# Designing a helical minibinder against a Stappia response regulator

The target, a response regulator from Stappia (possibly just one domain of it), poses a mixed chemical problem. Its site combines exposed leucine, phenylalanine and proline side chains with a cluster of acids around a lysine, so a binder has to cover a greasy surface right beside charged groups. All structures and binding effects here come from computer modelling, and none was measured.

Target sequence: MTARVLIVDDAITLTGFLKDLIEQDGYLVDTADTAGTARAALSAHPPDIVLLDAELPDGTGYALCQSMRGDPLSREIPVVMMSACSRAVDIEKGQALGADAHLAKPFTASELMSVVARLLTETPGLAGRANA

Starting binder, 84 residues: SEKEEIERMIKILKSDGLVIAQMIEVIIKRIKELREELEEEEDEEEREEIEEEIEVAREILRILEKLGEMLMEALKELKEALEQ

Predicted starting complex, target first:
């Protein structure tokens, strides 16, 4: 059983590298470039983890994370926030809205894959879905 | 093997590409923010300072875009070598 990662980011070049590297580590990857398309993807192909940019063209990633926590279909899905802002208050904001981790841009492939693997192994019901 | 070495080099370049792509997006967003600040600023000395920041950010962007182009060309060459 292969874990599914949803990337929500409107930066096409960045999303391309993320998808390529994550797939190379054995995951299935879907992408969305707005909060609206992310909501559609959450319904159509529920992911096991979401990588979520803090700034989206139709709102903030924080608002999407908050709405995921209010929806029974998505409230247990681990969320990693990706943002240029990594101050303690920004991390605390993400945590208060339900994010499980925060990656400060620019982050490395190693940092990305470590966070993904950790959250998939630490989340009840998902531990068997992390690639070995 | 020679094939395994090429594959290792490709992975390194993809990891570098991930970092460069993020730096480009951060700089583009910073330029957009500075332009919005400039539209709202009426003090000429402050406007000049903002314009200088925009020019520095544009120069950083040009350097990063050139690095990205070189990286993409290197990736193309390595992928072609792998397929031979």
């Amino acid at each position: 059983m292969t874990a599914r990662v949803l990337i929500v980011d409107d930066a096409i070049t960045l999303t391309g590298f993320l998808k390529d590297l994550i797939e190379q580590d054995g995951y299935l990857v879907d992408t969305a470039d707005t909060a609206g398309t992310a909501r559609a993807a959450l319904s159509a192909h529920p992911p096991d983890i979401v990588l979520l940019d803090a700034e989206l063209p139709d709102g903030t990633g924080y608002a999407l994370c908050q709405s995921m926590r209010g929806d029974p279909l998505s409230r247990e899905i681990p969320v990693v926030m990706m943002s240029a802002c990594s101050r303690a208050v920004d991390i605390e904001k993400g945590q208060a809205l339900g994010a499980d981790a925060h990656l400060a841009k620019p982050f490395t492939a190693s940092e990305l894959m470590s966070v993904v693997a950790r959250l998939l192994t630490e989340t009840p019901g998902l531990a068997g879905r992390a690639n070995a | 093997s020679e094939k395994e070495e090429i594959e290792r080099m490709i992975k390194i370049l993809k990891s570098d590409g991930l970092v460069i792509a993020q730096m480009i997006e951060v700089i583009i967003k910073r330029i957009k923010e500075l332009r919005e600040e400039l539209e709202e600023e009426e003090d000429e000395e402050e406007r000049e300072e903002i314009e200088e920041e925009i020019e520095v950010a544009r120069e950083i962007l040009r350097i990063l875009e050139k690095l990205g182009e070189m990286l993409m060309e290197a990736l193309k060459e390595l992928k072609e070598a792998l397929e031979q």

The binder starts with helix 1 lying across the site and helix 2 reaching target Phe17. Each mutant is made from, and compared with, the best design so far, called the parent sequence.

## 1. Ser15Met + Glu44Gly

Binder Ser15, on helix 1, only grazes target Leu21 and Ala109, while Glu44 on helix 2 has no lasting contact. The pair is predicted to improve binding and becomes the parent sequence. Met15 rests against target Ala109. Added nonpolar contact is a plausible cause, though neither mutation is tested alone.

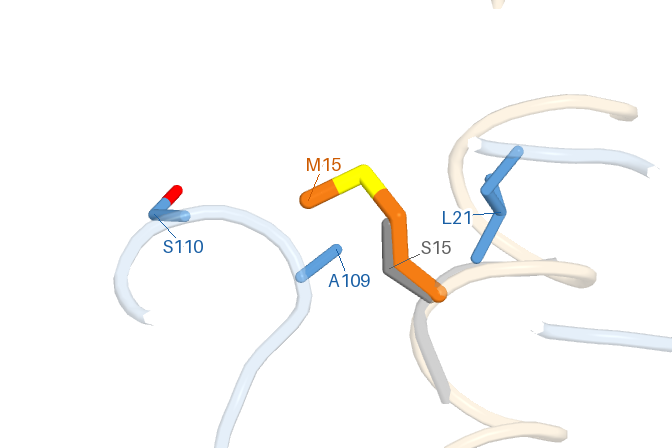
Ser15Met beside target Leu21, Ala109 and Ser110, with the old side chain gray, the new one orange and target residues blue. Dashes in these pictures mark polar contacts in a single prediction; the description keeps to bonds found in a majority of the models.

## 2. Ala21Val + Glu25Pro

Binder Ala21 touches target Leu14. Binder Glu25 forms a salt bridge with target Lys105, close to the target's acidic Asp9 and Asp53. Predicted binding is much weaker, and the model finds no reliable placement. Proline probably disrupts helix 1, although the branched valine could also contribute.

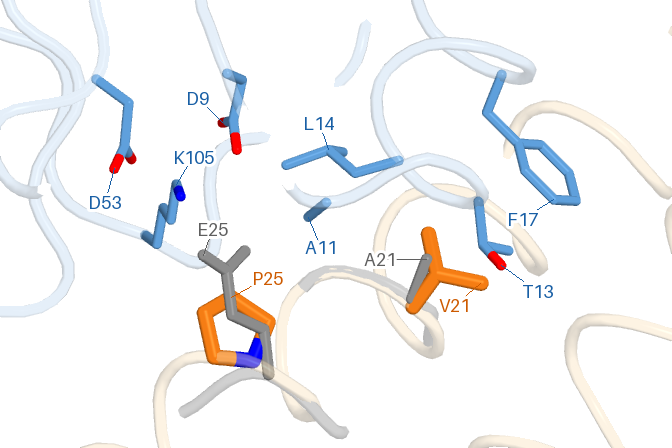
Ala21Val + Glu25Pro with target Asp9, Leu14, Asp53 and Lys105.

## 3. Lys14His + Leu18Arg + Leu71Pro

All three original residues touch target Phe17. Binder Lys14 also meets target Asp20 and Leu21, and binder Leu18 meets target Leu18, Leu21 and Ala109. By the model, this mutant is far less likely to bind. Its bound position is uncertain, but a charge in a greasy patch and a proline in helix 2 are both reasonable suspects.

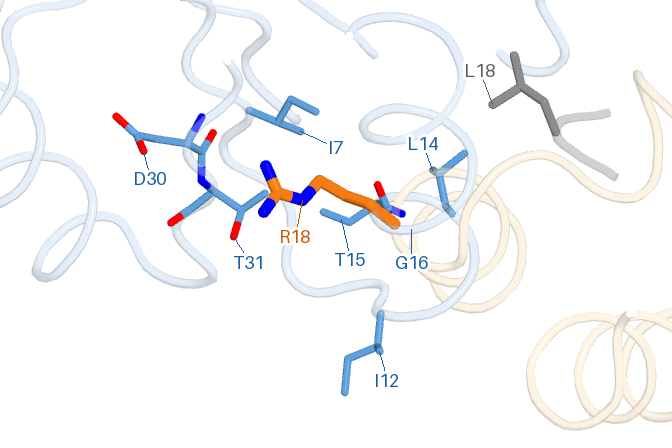
Leu18Arg, with the mutant laid onto the earlier design's pose, and target Ile12, Leu14, Thr15 and Gly16.

## 4. Lys14Phe + Leu18Gln

Binder Lys14 and Leu18 share the surface formed by target Phe17 and Leu21. The predicted effect is strongly negative, with no dependable complex to inspect. Burying glutamine's polar amide may be costly, as may removing the positive charge beside target Asp20.

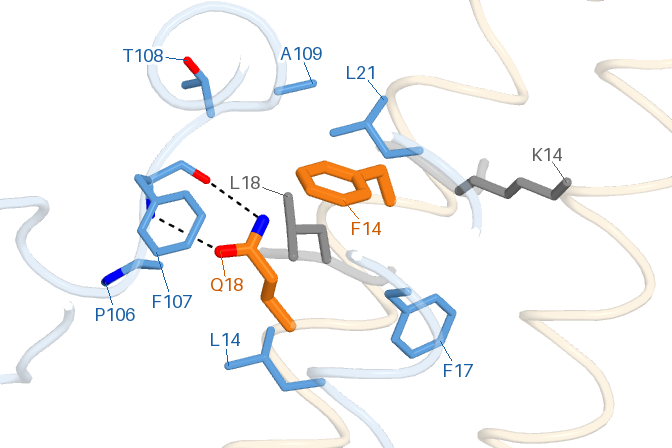
Lys14Phe + Leu18Gln with target Leu14, Phe17, Leu21 and Ala109.

## 5. Gln22Arg

Binder Gln22 sits against target Leu14, Pro106 and Phe107 and hydrogen-bonds to the Phe107 backbone. Predicted affinity decreases sharply. This mutation alone leaves the model unable to seat the binder convincingly, suggesting that arginine is too long or too charged for the spot.

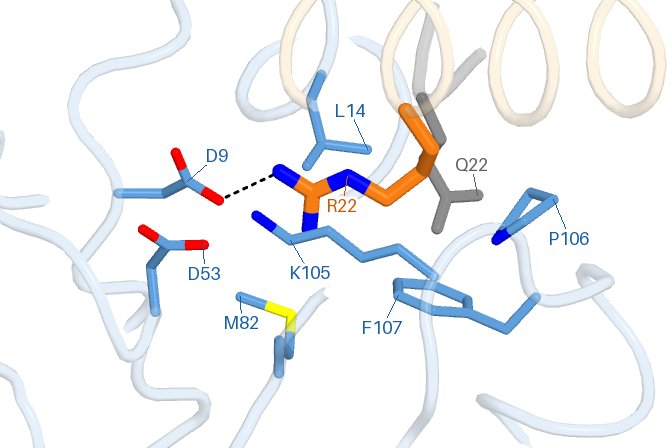
Gln22Arg with target Leu14, Lys105, Pro106 and Phe107.

## 6. Gln22Thr

The same glutamine, with its hydrogen bond to target Phe107, now becomes threonine. Predicted binding is stronger, and Thr22 enters the parent sequence.

Thr22 contacts target Leu14, Lys105, Pro106 and Phe107, without the hydrogen bond in this model. Nearby, binder Lys11, Leu18 and Val19 gain contact with target Gln24, Phe107 and Thr108, respectively. Binder Glu25 loses both its proximity to target Asp53 and its salt bridge to target Lys105. The shorter side chain may let the helix settle more snugly.

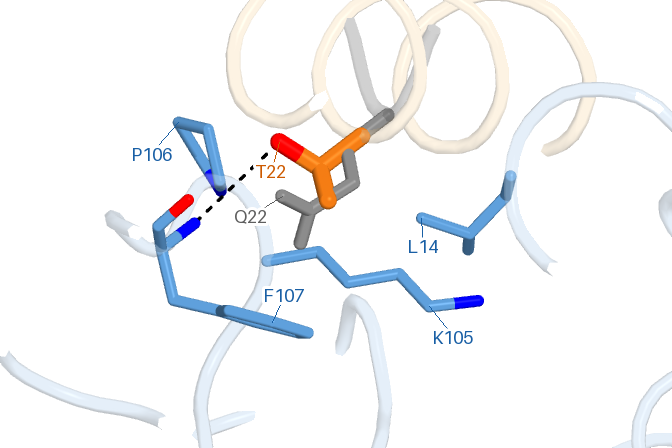
Gln22Thr among target Leu14, Lys105, Pro106 and Phe107.

## 7. Leu18Arg + Met23Tyr + Leu71Asn

Binder Leu18 occupies the hydrophobic patch, Met23 leans on target Pro106, and Leu71 covers target Phe17. The combination is predicted to impair binding severely, and no clear docking emerges. Trading both leucines for charged or polar residues probably spoils the nonpolar face; the tyrosine's share is unknown.

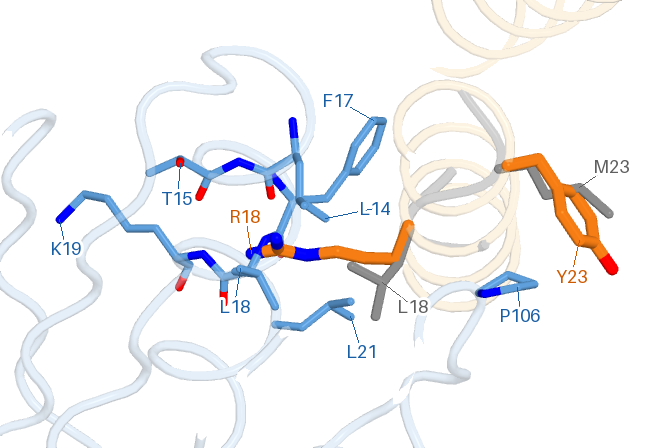
Leu18Arg + Met23Tyr, laid onto the earlier design's pose, with target Phe17, Leu18, Leu21 and Pro106.

## 8. Leu18Val + Glu25Ala

Binder Leu18 contacts target Phe17, Leu18, Leu21, Phe107 and Ala109, while binder Glu25 now touches target Ala11. Predicted binding is about the same, so the parent sequence stays. Val18 trades target Phe17 and Leu21 for target Leu14, and Ala25 just brushes target Lys105. Either both mutations are harmless or their effects cancel.

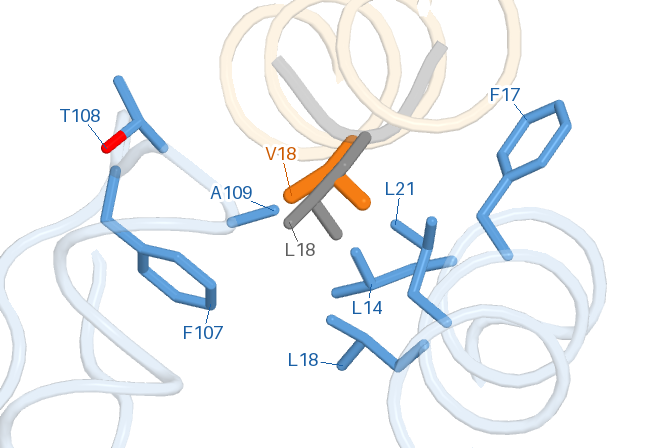
Leu18Val with target Leu14, Leu18, Phe107 and Ala109.

## 9. Met23Ala

Binder Met23 lies against target Pro106. With alanine there, the binder is less likely to bind, by the model. Ala23 hardly reaches the proline ring, so lost hydrophobic contact is the likely cost.

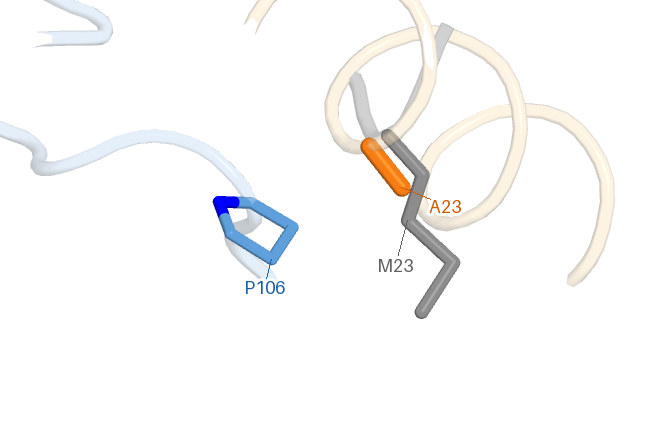
Met23Ala beside target Pro106.

## 10. Met15Ser + Leu18Ile + Thr22Glu

Binder Met15 touches target Ala109, binder Leu18 fills the hydrophobic patch, and Thr22 sits between target Leu14 and the loop carrying Phe107. Predicted affinity decreases greatly, leaving no trustworthy pose. Burying a carboxylate at position 22 could explain this, but the other two mutations cannot be cleared.

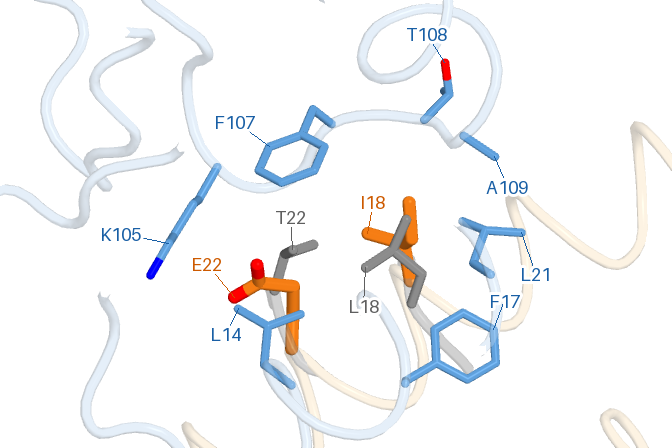
Leu18Ile + Thr22Glu with target Leu14, Phe17, Lys105 and Phe107.

## 11. Glu25Ser

In the parent sequence, binder Glu25 rests on target Ala11. The predicted effect of serine is negative. Ser25 does hydrogen-bond to target Lys105, but binder Glu33 also comes near the like charge of target Glu55. That repulsion, or the loss of a negative charge near the lysine, may outweigh the new bond.

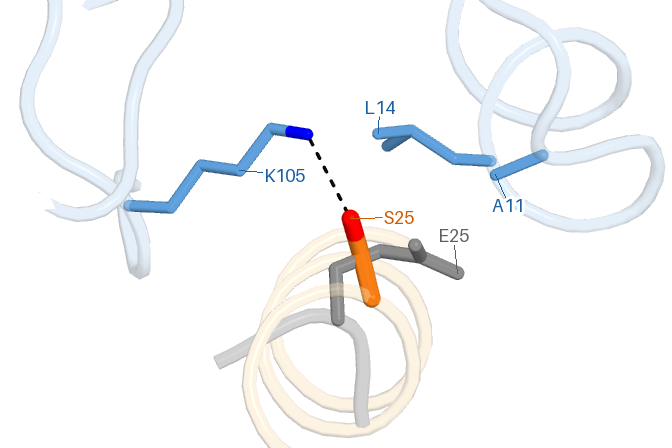
Glu25Ser with target Ala11, Leu14 and Lys105.

## 12. Glu25Ala

Binder Glu25, still against target Ala11, becomes alanine with no accompanying mutation. Predicted binding is weaker. Ala25 scarcely meets target Lys105, so glutamate's reach or charge seems useful. Since mutant 8 carries this mutation at no net cost, Leu18Val probably compensates there.

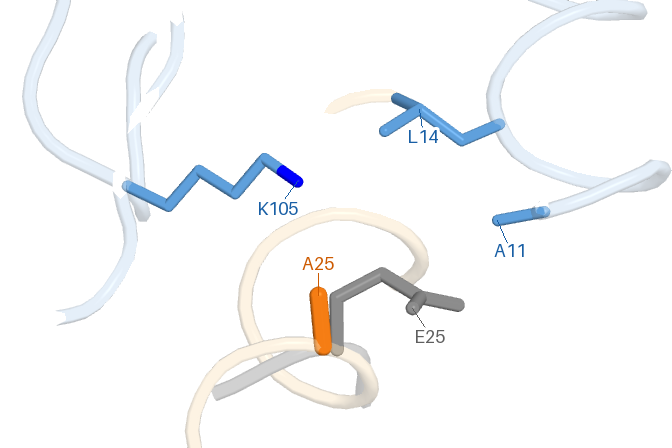
Glu25Ala with target Ala11, Leu14 and Lys105.

## 13. Gly17Met + Thr22Tyr

Binder Gly17 skims target Phe17, and binder Thr22 nestles against target Leu14, Lys105, Pro106 and Phe107. The model makes this mutant much less likely to bind and cannot place it reliably. Tyrosine may overfill position 22, as arginine seems to, though methionine could add crowding of its own.

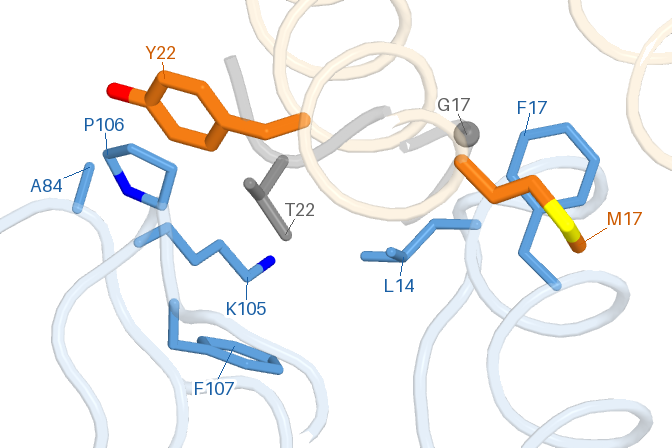
Gly17Met + Thr22Tyr with target Leu14, Phe17, Lys105 and Phe107.

## 14. Leu18Val + Ala21Leu + Ala57Val

Binder Leu18 spans the patch from target Phe17 to Phe107, binder Ala21 touches target Thr13 and Leu14, and Ala57 on helix 2 has no stable target contact. Predicted affinity increases, and all three mutations are carried forward.

Val18 contacts target Leu14, Leu18 and Phe107, while the new binder Leu21 keeps alanine's partners and adds target Phe17. Val57 stays off the interface. Binder Lys11 and Met15 shift onto target Leu21. The helix 1 mutations may be complementary, with leucine covering the ring that valine leaves, but their separate shares are unresolved.

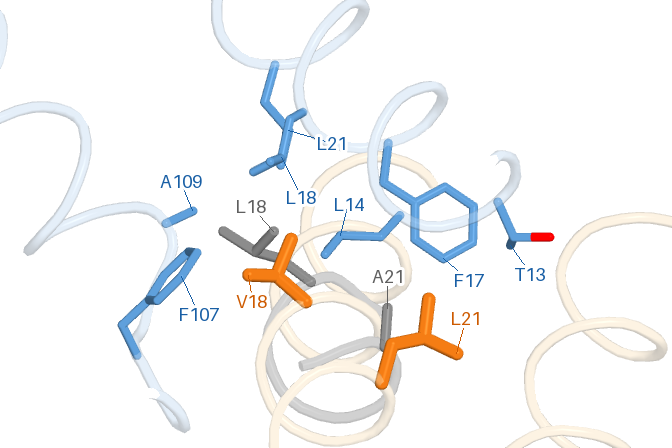
Leu18Val + Ala21Leu with target Thr13, Leu14, Phe17, Leu18 and Phe107.

## 15. Glu65Gln + Met72Leu

On binder helix 2, Glu65 has no regular target partner, while Met72 lies on target Thr13 and Phe17. Predicted affinity is essentially unchanged, and neither mutation is kept. Leu72 touches those residues only lightly, which suggests that close contact here is dispensable.

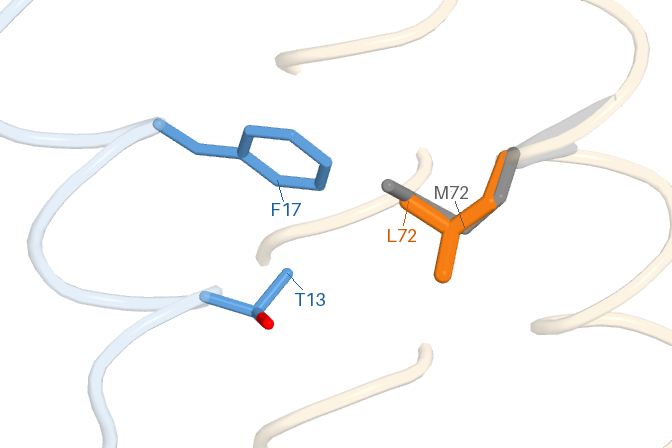
Met72Leu beside target Thr13 and Phe17.

## 16. Glu25Lys + Lys29Glu + Leu71Arg

In the current parent sequence, Glu25 and Lys29 form salt bridges with target Lys105 and Glu55, respectively, and binder Leu71 contacts target Phe17. Together the mutations are predicted to impair binding greatly. Lys25 faces the like charge of target Lys105, Glu29 touches target Ala84 with no salt bridge, and Arg71 loses steady contact. Both broken ion pairs and lost nonpolar cover probably contribute.

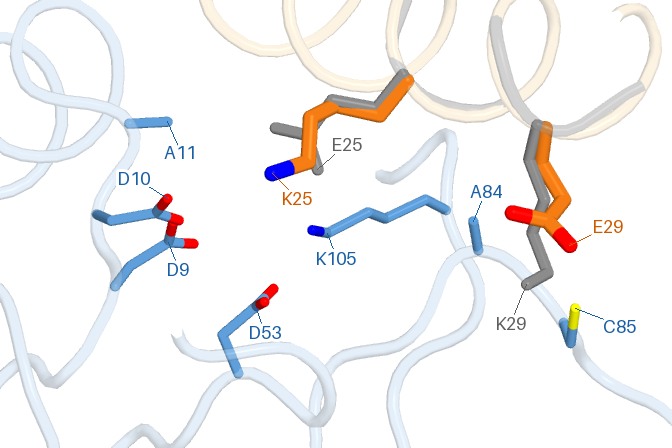
Glu25Lys + Lys29Glu with target Asp9, Asp53, Ala84 and Lys105.

## 17. Ile12Gln + Met23Val

Binder Ile12 makes no consistent contact, and Met23 sits on target Pro106. The predicted effect is roughly neutral, leaving the parent sequence in place. Val23 maintains the proline contact that alanine largely loses, so a medium-sized hydrophobic residue appears sufficient.

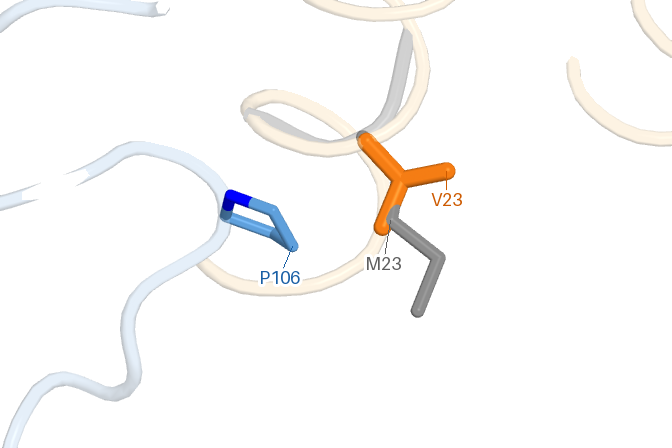
Met23Val beside target Pro106.

## 18. Lys11Glu + Val26His + Leu75Thr

Binder Lys11 touches target Leu21, Val26 meets target Ala84 and Lys105, and Leu75 meets target Phe17. Predicted binding is far weaker. His26 hydrogen-bonds to the backbone of target Ala84 and Lys105, but Glu11 makes only glancing contact, and neither Thr75 nor binder Met72 holds on to target Phe17. The new hydrogen bonds apparently fail to repay the lost packing, though no single mutation can be blamed.

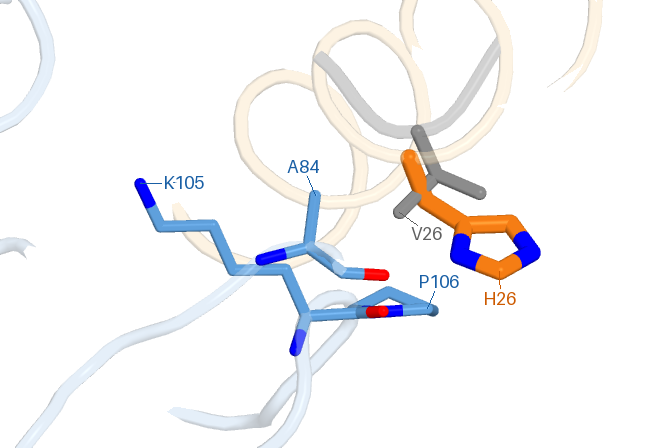
Val26His with target Ala84, Lys105 and Pro106.

## The best design and what this target wants

Mutant 14 is the best overall, carrying Ser15Met + Leu18Val + Ala21Leu + Gln22Thr + Glu44Gly + Ala57Val. Its predicted binding is much stronger than the starting design's. The interface is modelled with confidence and includes a hydrogen bond from binder Thr22 to the backbone of target Phe107.

Final sequence: SEKEEIERMIKILKMDGVVILTMIEVIIKRIKELREELEEEEDGEEREEIEEEIEVVREILRILEKLGEMLMEALKELKEALEQ

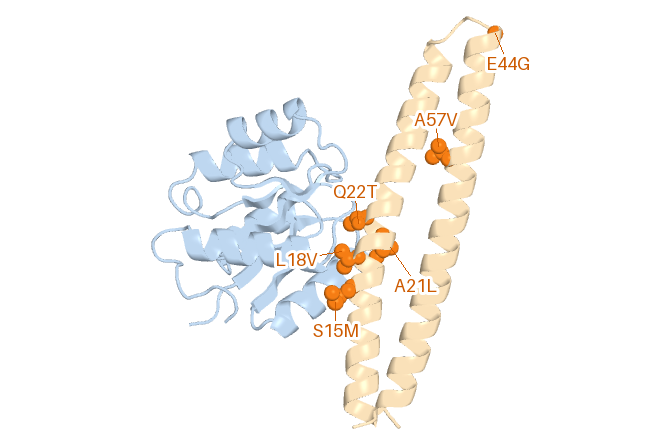
The whole final complex, with the target pale blue, the binder pale orange and side chains that differ from the start as orange spheres.

The predictions favor a nonpolar helix face over target Leu14, Phe17, Leu18, Leu21 and Phe107, supplied here by binder Met15, Val18 and Leu21, with Leu71 and Leu75 covering target Phe17 from helix 2. At binder position 22 they favor compact threonine, and at 23 a hydrophobic side chain large enough to reach target Pro106. Toward the charged end, they favor keeping binder Val26 against target Ala84, Glu25 near target Lys105, and Lys29 opposite target Glu55.

The clearest things to avoid, from single mutations, are arginine at binder position 22, alanine at 23, and serine or alanine at 25. Combined mutants also argue, less directly, against helix prolines, polar residues at 18, 71 or 75, other bulky or charged residues at 22, and reversed charges at 25 and 29.